The starting design was a 69-residue minibinder against a sulfotransferase family protein from Reichenbachiellaceae. Structures and outcomes alike were computed, so each change in binding is a prediction and not a measurement.

Target sequence: MNDLILGGKIFGIGLQRTGTTSLFQALTVLGFHPAPHGIPLFYDIHHPILTKHDAFMDNPIPLIYRELDQKCPGSRFVMTTRPLESWLESVEWLFLRKLPKMSRDLRQVGDEIHTHFYDTSIYNRDLFAAKYVAYHQGVFDYFRMRQEDLLVVDFTKGGGWSEFCPFLGKPVPDVSFPHANPSIARN

Starting design: MLDDLLQGDFGEEGRRIFRRLQRSNSPQARRIARQLENDEDVDVDFDDDDDPELIEEFVYLIFRVFGVI

Predicted complex (target, then binder):
């Protein structure tokens, strides 16, 4: 492989808490080289990391997918999703139980990303619900005339190889689909 | 923070990075290890460090452990 990976990418544009780890693992099984994170792209869309990997997901990718689409023609987009109430429970836990444990210096990047998307870094159920719904509508509107470029999958409802492999042009691998973040406790 | 780093889905990587911080030639890396052990706020300075790759690995692992990414 060359030092540069040019051309179309795979962008996971599902919001945080929608199964982005399962997406990462699935792409790895299929032979892609997903980036461990895309944080530098939040600050610099021209950052060299964009040429070192063929797939990106999780924060901040959902915030900048339109810019990434323009920069990387021929890209394909995967929006992982989950039911709104299930998502609200997960993101509430994240904001009230996990994020406060971080040291202030380390948390600032997350606070900036969250404020950019939610208009706040403080959990608010009604606001977060509205942002979740509006985000999904915005993605559907953006891809209205390019539906073949967007895969929408809910891993809590059995999404797996049967959707992924045709979309990505890959044969189904001889392993089970990864479910690294199941919602078992909610069932 | 240290307990969360050493437990759960990233515990093996967390233990490995913590040991690397303790043993690093970087004074900042060793300070970070002490801050973690003492349950203190961790300060990171990216501008002046002898082992920037280790510091970066640590920061992004923390981001995953606490759900930023």

The binder sat mainly on its fourth helix and tail. Its Val59, Phe63, Phe66 and Val68 covered a largely nonpolar target surface around Met102, Leu106 and Val109, while its Tyr60 and Ile69 lay against target His37 and Ile39. At the edge, binder Asp4 paired with target Lys101, and binder Asp43 sat near the like charge of target Asp105.

## Trial 1

With M1I/D4W/V65I, the modelled interface deteriorated sharply, and no reliable pose emerged. Binder Met1 had rested on target Met102, Ser103 and Leu106. Tryptophan could not replace Asp4's salt bridge to target Lys101, one possible cost among several. The starting sequence remained the working design.

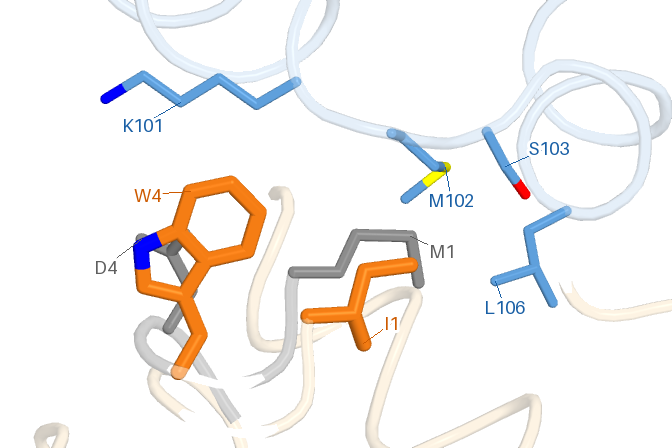
M1I and D4W near target Lys101, Met102, Ser103 and Leu106, with old side chains gray, new ones orange and target residues blue. Only one of the repeated predictions is pictured each time, with dashes for its possible hydrogen bonds; the text goes by what most predictions agree on, which may be fewer bonds.

## Trial 2

D4E/R64K/I69L made the modelled interface deteriorate and was dropped. Binder Glu4 preserved the salt bridge, and Lys64, like the arginine, only grazed target Pro36. At the tail, Leu69 held target His37 and Ile39 but lost Asn59, perhaps because its branching differs from isoleucine's.

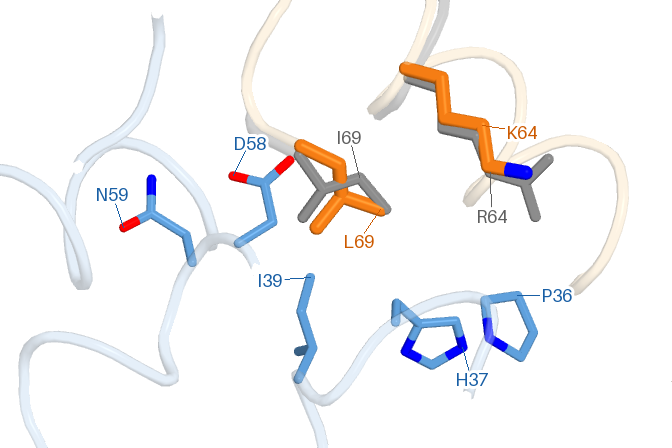
I69L and R64K beside target Pro36, His37, Ile39, Asp58 and Asn59.

## Trial 3

V42E/D43N/V68A brought a large deterioration of the modelled interface and was discarded, with its placement uncertain. Binder Val42 had packed against target Leu106, and Val68 against target Met102 and Gly110. Charging one valine and shrinking the other may have outweighed any relief from neutralizing binder Asp43.

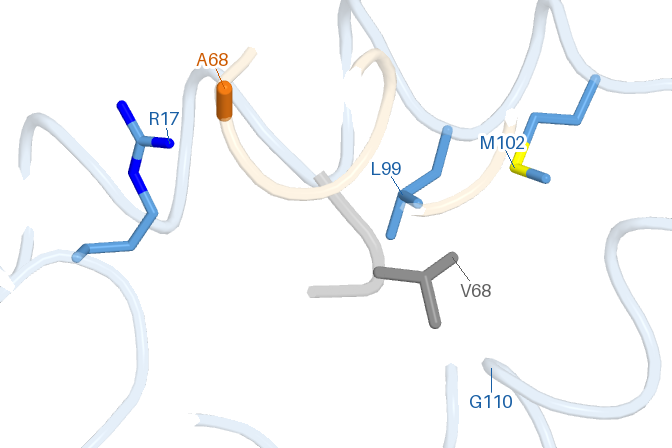
V68A, laid onto the earlier design's pose, near target Arg17, Leu99, Met102 and Gly110.

## Trial 4

The modelled interface deteriorated with D4A/V44I/I69A, leaving the working design unchanged. Binder Ala4 gave up the salt bridge, and the shorter Ala69 no longer reached target His37. Binder Ile44 gained packing on target Leu106, but Val42 lost it.

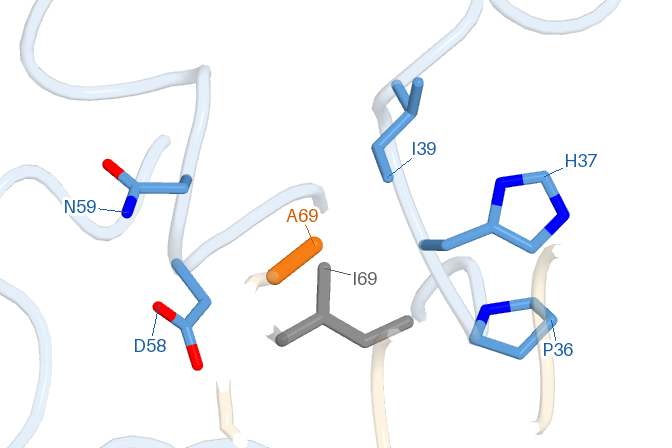
I69A beside target Pro36, His37, Ile39, Asp58 and Asn59.

## Trial 5

D41E/D43Q/F63Y improved the modelled interface and became the working design. In a shifted pose, binder Tyr63 retained phenylalanine's packing on target Met102 and Val109 and added hydrogen bonds to the target backbone between Leu106 and Gly110. A ring tipped with a hydroxyl plausibly suits a nonpolar patch with accessible backbone.

In the binder's loop, Gln43 removed the charge near target Asp105, and Glu41 settled against target Ser103, so the credit could not be assigned to one mutation. Binder Asp4 switched its salt bridge to target Lys98.

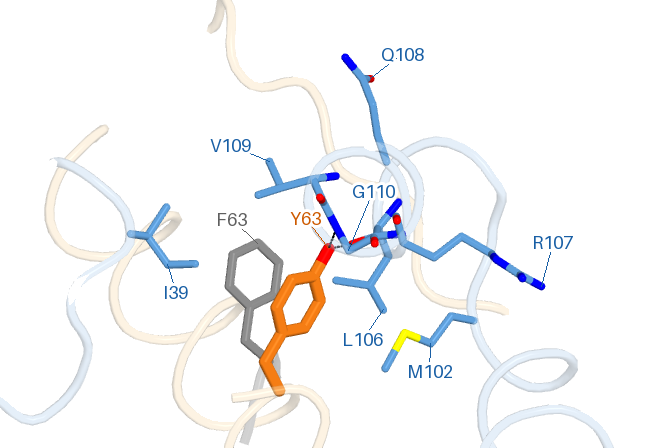
F63Y among target Ile39, Met102 and Leu106 through Gly110.

## Trial 6

Under R64K/G67E the modelled interface deteriorated, and neither mutation was kept. Binder Lys64 traded a hydrogen bond to target Pro36 for a salt bridge to target Asp58, and Glu67 paired with target Arg17. The charges matched, but the pose moved, possibly at a greater cost: binder Met1 left target Leu106, and Asp4 left target Lys98.

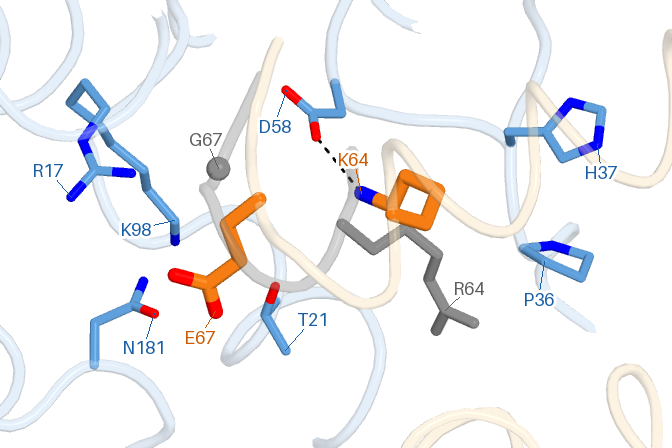
G67E and R64K near target Arg17, Thr21, Pro36, His37, Asp58, Lys98 and Asn181.

## Trial 7

D9G/F10A/Y63Q caused the modelled interface to deteriorate greatly and was set aside. Binder Gln63 still hydrogen-bonded to the backbone of target Leu106, but packed on Ile39 in place of the Met102 and Val109 patch. A polar tip without the ring seemed a poor substitute. The trimmed binder positions 9 and 10 made no lasting contact, and the pose shifted.

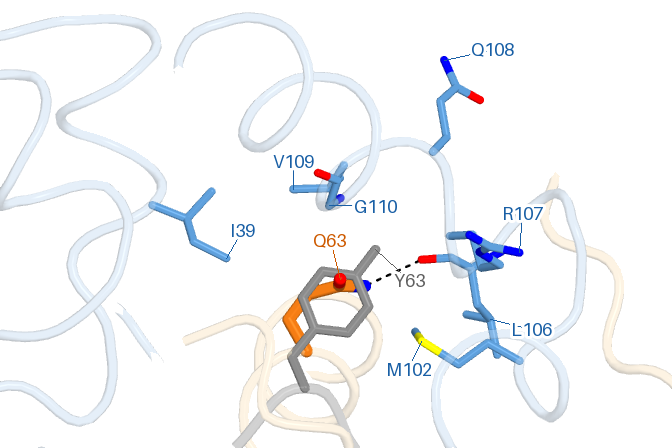
Y63Q among target Ile39, Met102 and Leu106 through Gly110.

## Trial 8

A steep deterioration of the modelled interface followed Q43D/Y60D/V65I, which was not retained. Binder Tyr60 had covered target His37, Ile39 and Val109, whereas Asp60 offered only a hydrogen bond to His37. A small charged group probably suited that surface poorly. Binder Asp43 bonded to target Ser103 and Ile65 brushed target Arg17, but the displaced binder lost Tyr63's packing on target Met102.

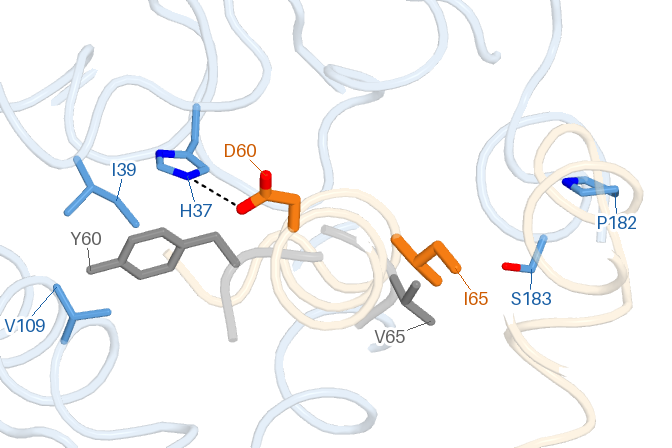
Y60D and V65I with target His37, Ile39, Val109, Pro182 and Ser183.

## Trial 9

F46N/V65E/G67Q left the working design in place, as the modelled interface deteriorated. Binder Asn46 hydrogen-bonded to target Gln108, and the Gln67 backbone to target Arg17, while Glu65 found no partner. As in trial 6, the pose shifted and binder Met1 and Asp4 lost contacts, which the new bonds apparently did not repay.

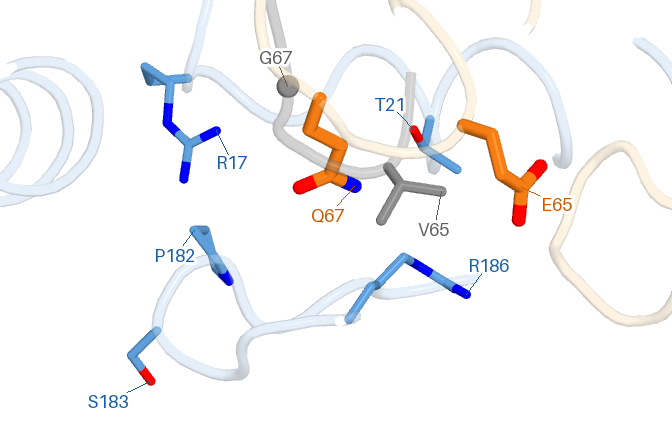
G67Q and V65E near target Arg17, Thr21, Pro182, Ser183 and Arg186.

## Trial 10

With Q7L/Y63F/V68T the modelled interface deteriorated severely, and the variant, lacking a dependable pose, was dropped. Binder position 63 lost its hydroxyl, and a polar threonine replaced Val68, which had packed on target Leu94. Either could have mattered, whereas binder Gln7 had made no stable contact.

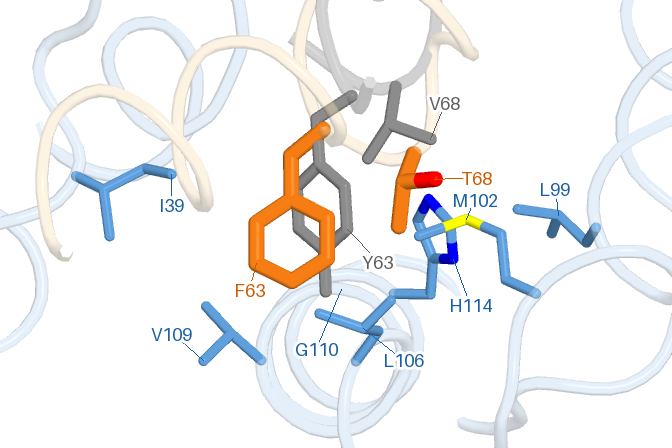
Y63F and V68T with target Ile39, Leu99, Met102, Leu106, Val109, Gly110 and His114.

## Trial 11

The modelled interface deteriorated after Y60F/R64K, and the pair was not carried forward. Binder Lys64 reproduced arginine's contacts with target Pro36. Binder Phe60 stayed on target His37 and Ile39 but lost Val109, hinting that tyrosine's extra reach was useful.

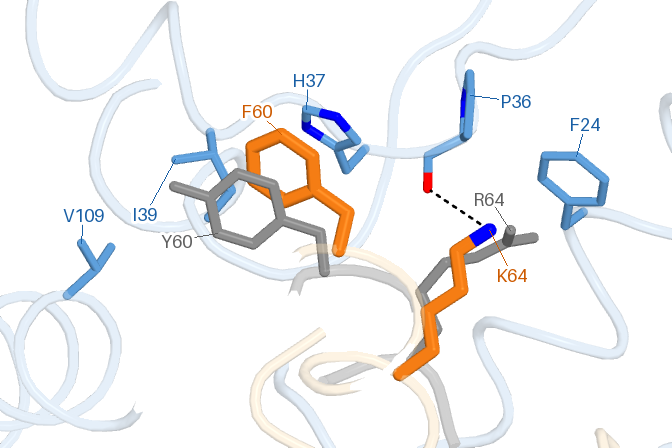
Y60F and R64K near target Phe24, Pro36, His37, Ile39 and Val109.

## Trial 12

Y63F/I69L produced a large deterioration of the modelled interface and was also discarded. No pose could be trusted. Loss of the binder's Tyr63 hydroxyl was shared with trial 10 and so was a suspect, although Phe63 had allowed a pose in the starting design and Leu69 had already featured in a setback.

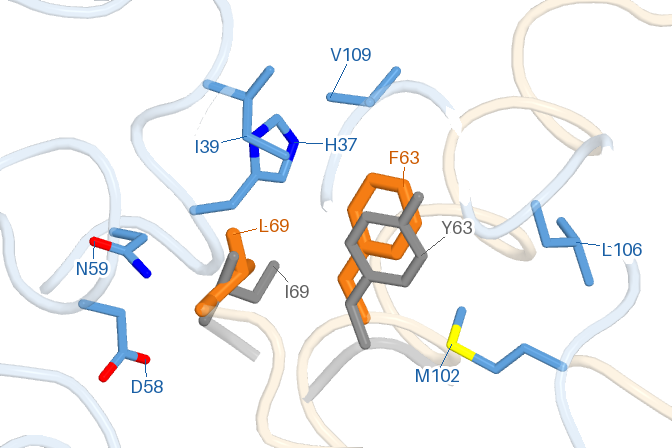
Y63F and I69L with target His37, Ile39, Asp58, Asn59, Met102, Leu106 and Val109.

## Trial 13

For Q7L/Y63L/F66I, the modelled interface deteriorated and the working design stood. Binder Leu63 merely skimmed the patch that tyrosine had covered and made none of its hydrogen bonds, suggesting that hydrophobicity alone was insufficient. Binder Ile66 kept target Met102 but exchanged Lys98 for Leu94, and Leu7 stayed clear of the target.

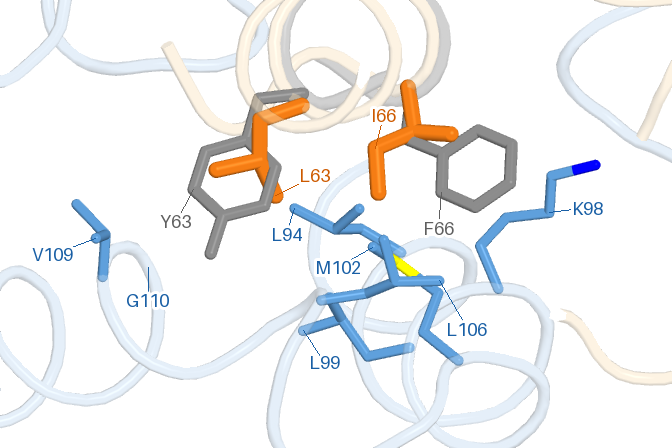
Y63L and F66I among target Leu94, Lys98, Leu99, Met102, Leu106, Val109 and Gly110.

## Trial 14

Q43E/G67E/I69E improved the modelled interface, and all three glutamates entered the working design. Binder Glu67 packed against and hydrogen-bonded to target Gln16, and its backbone bonded to target Arg17, despite the like charge of target Asp58 nearby. Binder Glu69 left isoleucine's site to hover near target Arg17, Lys98 and Arg186, whose positive charges may have favored an acidic tail. Binder Glu43 only grazed target Asp105.

The pose shifted, bringing binder Phe10 onto target Phe24 and Pro36. Since G67E had also appeared in trial 6, any benefit from it seemed to depend on its companions.

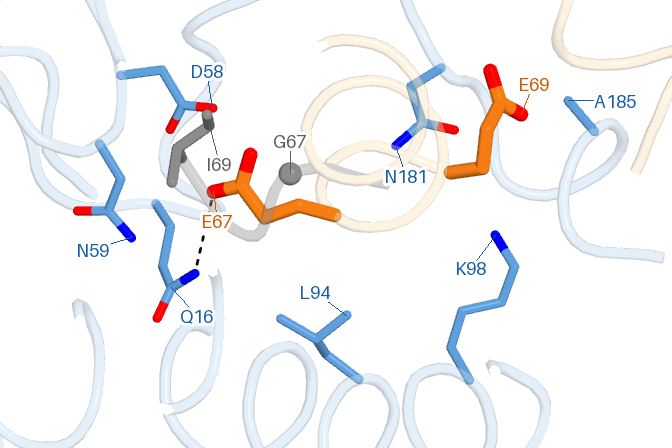
I69E and G67E, with the old binder laid onto the new pose, near target Gln16, Asp58, Asn59, Leu94, Lys98, Asn181 and Ala185.

## Trial 15

The modelled interface improved with I62M/R64K, which became the working design. Binder Lys64 kept arginine's salt bridge to target Asp58 and hydrogen bond to Pro36, but lost a bond to Thr20. Binder Met62 made only glancing contact with target Met102. These contacts did not explain the gain, though new packing of binder Phe58 on target Leu106 and Phe10 on target Thr21 may have helped.

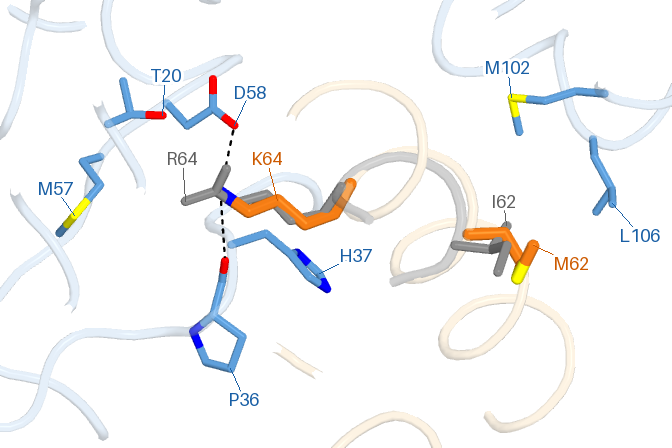
R64K and I62M with target Thr20, Pro36, His37, Met57, Asp58, Met102 and Leu106.

## Trial 16

D4N/V59F/K64R made the modelled interface deteriorate markedly, gave no credible pose and was dropped. Binder Asp4 had been marginal by then, and Arg64 had fitted before. That pointed tentatively to crowding by binder Phe59, where valine had lightly touched target Leu106 and Val109.

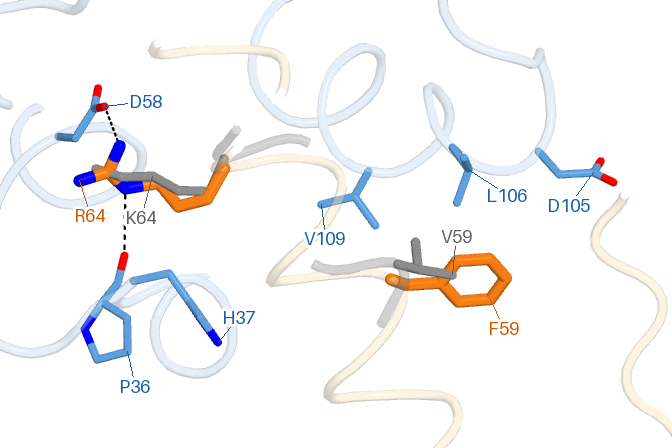
K64R and V59F near target Pro36, His37, Asp58, Asp105, Leu106 and Val109.

## Trial 17

After F10W/Y63N/F66S, the modelled interface deteriorated heavily and the variant was abandoned without a settled pose. Binder Tyr63 had by then been packing on target Ile39, Val109, Gly110 and His114, and Phe66 on target Lys98, Lys101 and Met102. Small polar residues probably could not fill either site, and the bulkier binder Trp10 may have added strain.

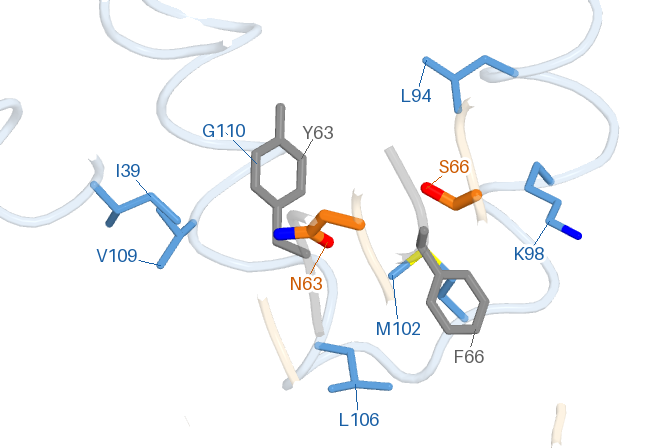
Y63N and F66S among target Ile39, Leu94, Lys98, Met102, Leu106, Val109 and Gly110.

## Trial 18

D4Y/F58L/F66L led the modelled interface to deteriorate and was not kept. Binder Leu58 lost phenylalanine's hold on target Leu106, and Tyr4 found no partner. Binder Leu66 retained target Met102 and a backbone bond to Lys98, but no longer packed on Lys98 or Lys101. A broad ring may lie better along those lysines' hydrocarbon stems.

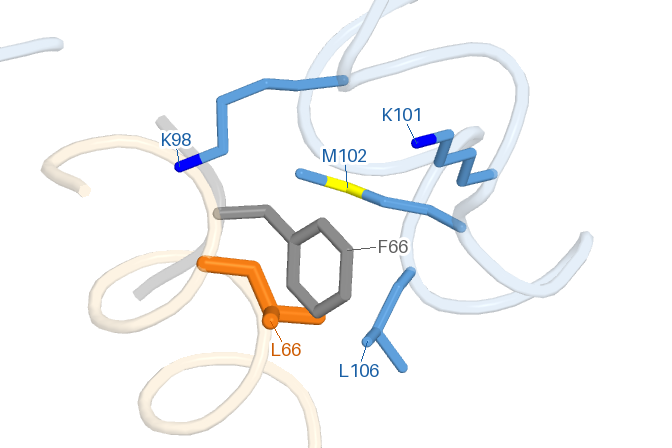
F66L beside target Lys98, Lys101, Met102 and Leu106.

## What the target favors

The best design came from trial 15 and differed from the start by D41E/D43E/I62M/F63Y/R64K/G67E/I69E. Its modelled interface was greatly improved and confidently placed.

Final design: MLDDLLQGDFGEEGRRIFRRLQRSNSPQARRIARQLENDEEVEVDFDDDDDPELIEEFVYLMYKVFEVE

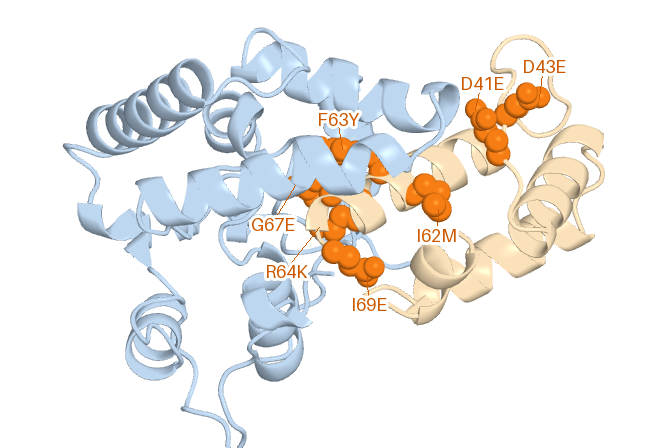
The final complex, with the target pale blue, the binder pale orange and side chains that differ from the start as orange spheres.

The predictions favored aromatic residues along the binder's fourth helix: Tyr60 over target His37, Ile39, Pro40, Tyr43 and Val109; Tyr63 against target Val109 and Gly110, hydrogen-bonding to Asn59 and His114; and Phe66 across target Lys98, Lys101 and Met102. Nonpolar side chains at binder positions 1, 42 and 58 covered target Leu106, while binder Phe10 rested on target Thr21, Phe24 and Pro36.

Around this core, they favored a positive residue at binder position 64 facing target Asp58, glutamate at 67 reaching target Gln16, and an acidic tail near the target's basic residues, though these preferences depended on context. They disfavored variants that removed the rings or tyrosine hydroxyls, enlarged binder Val59, replaced binder Val68, or gained polar bonds at the expense of packing. Because every trial combined mutations, each single-position preference remained an inference.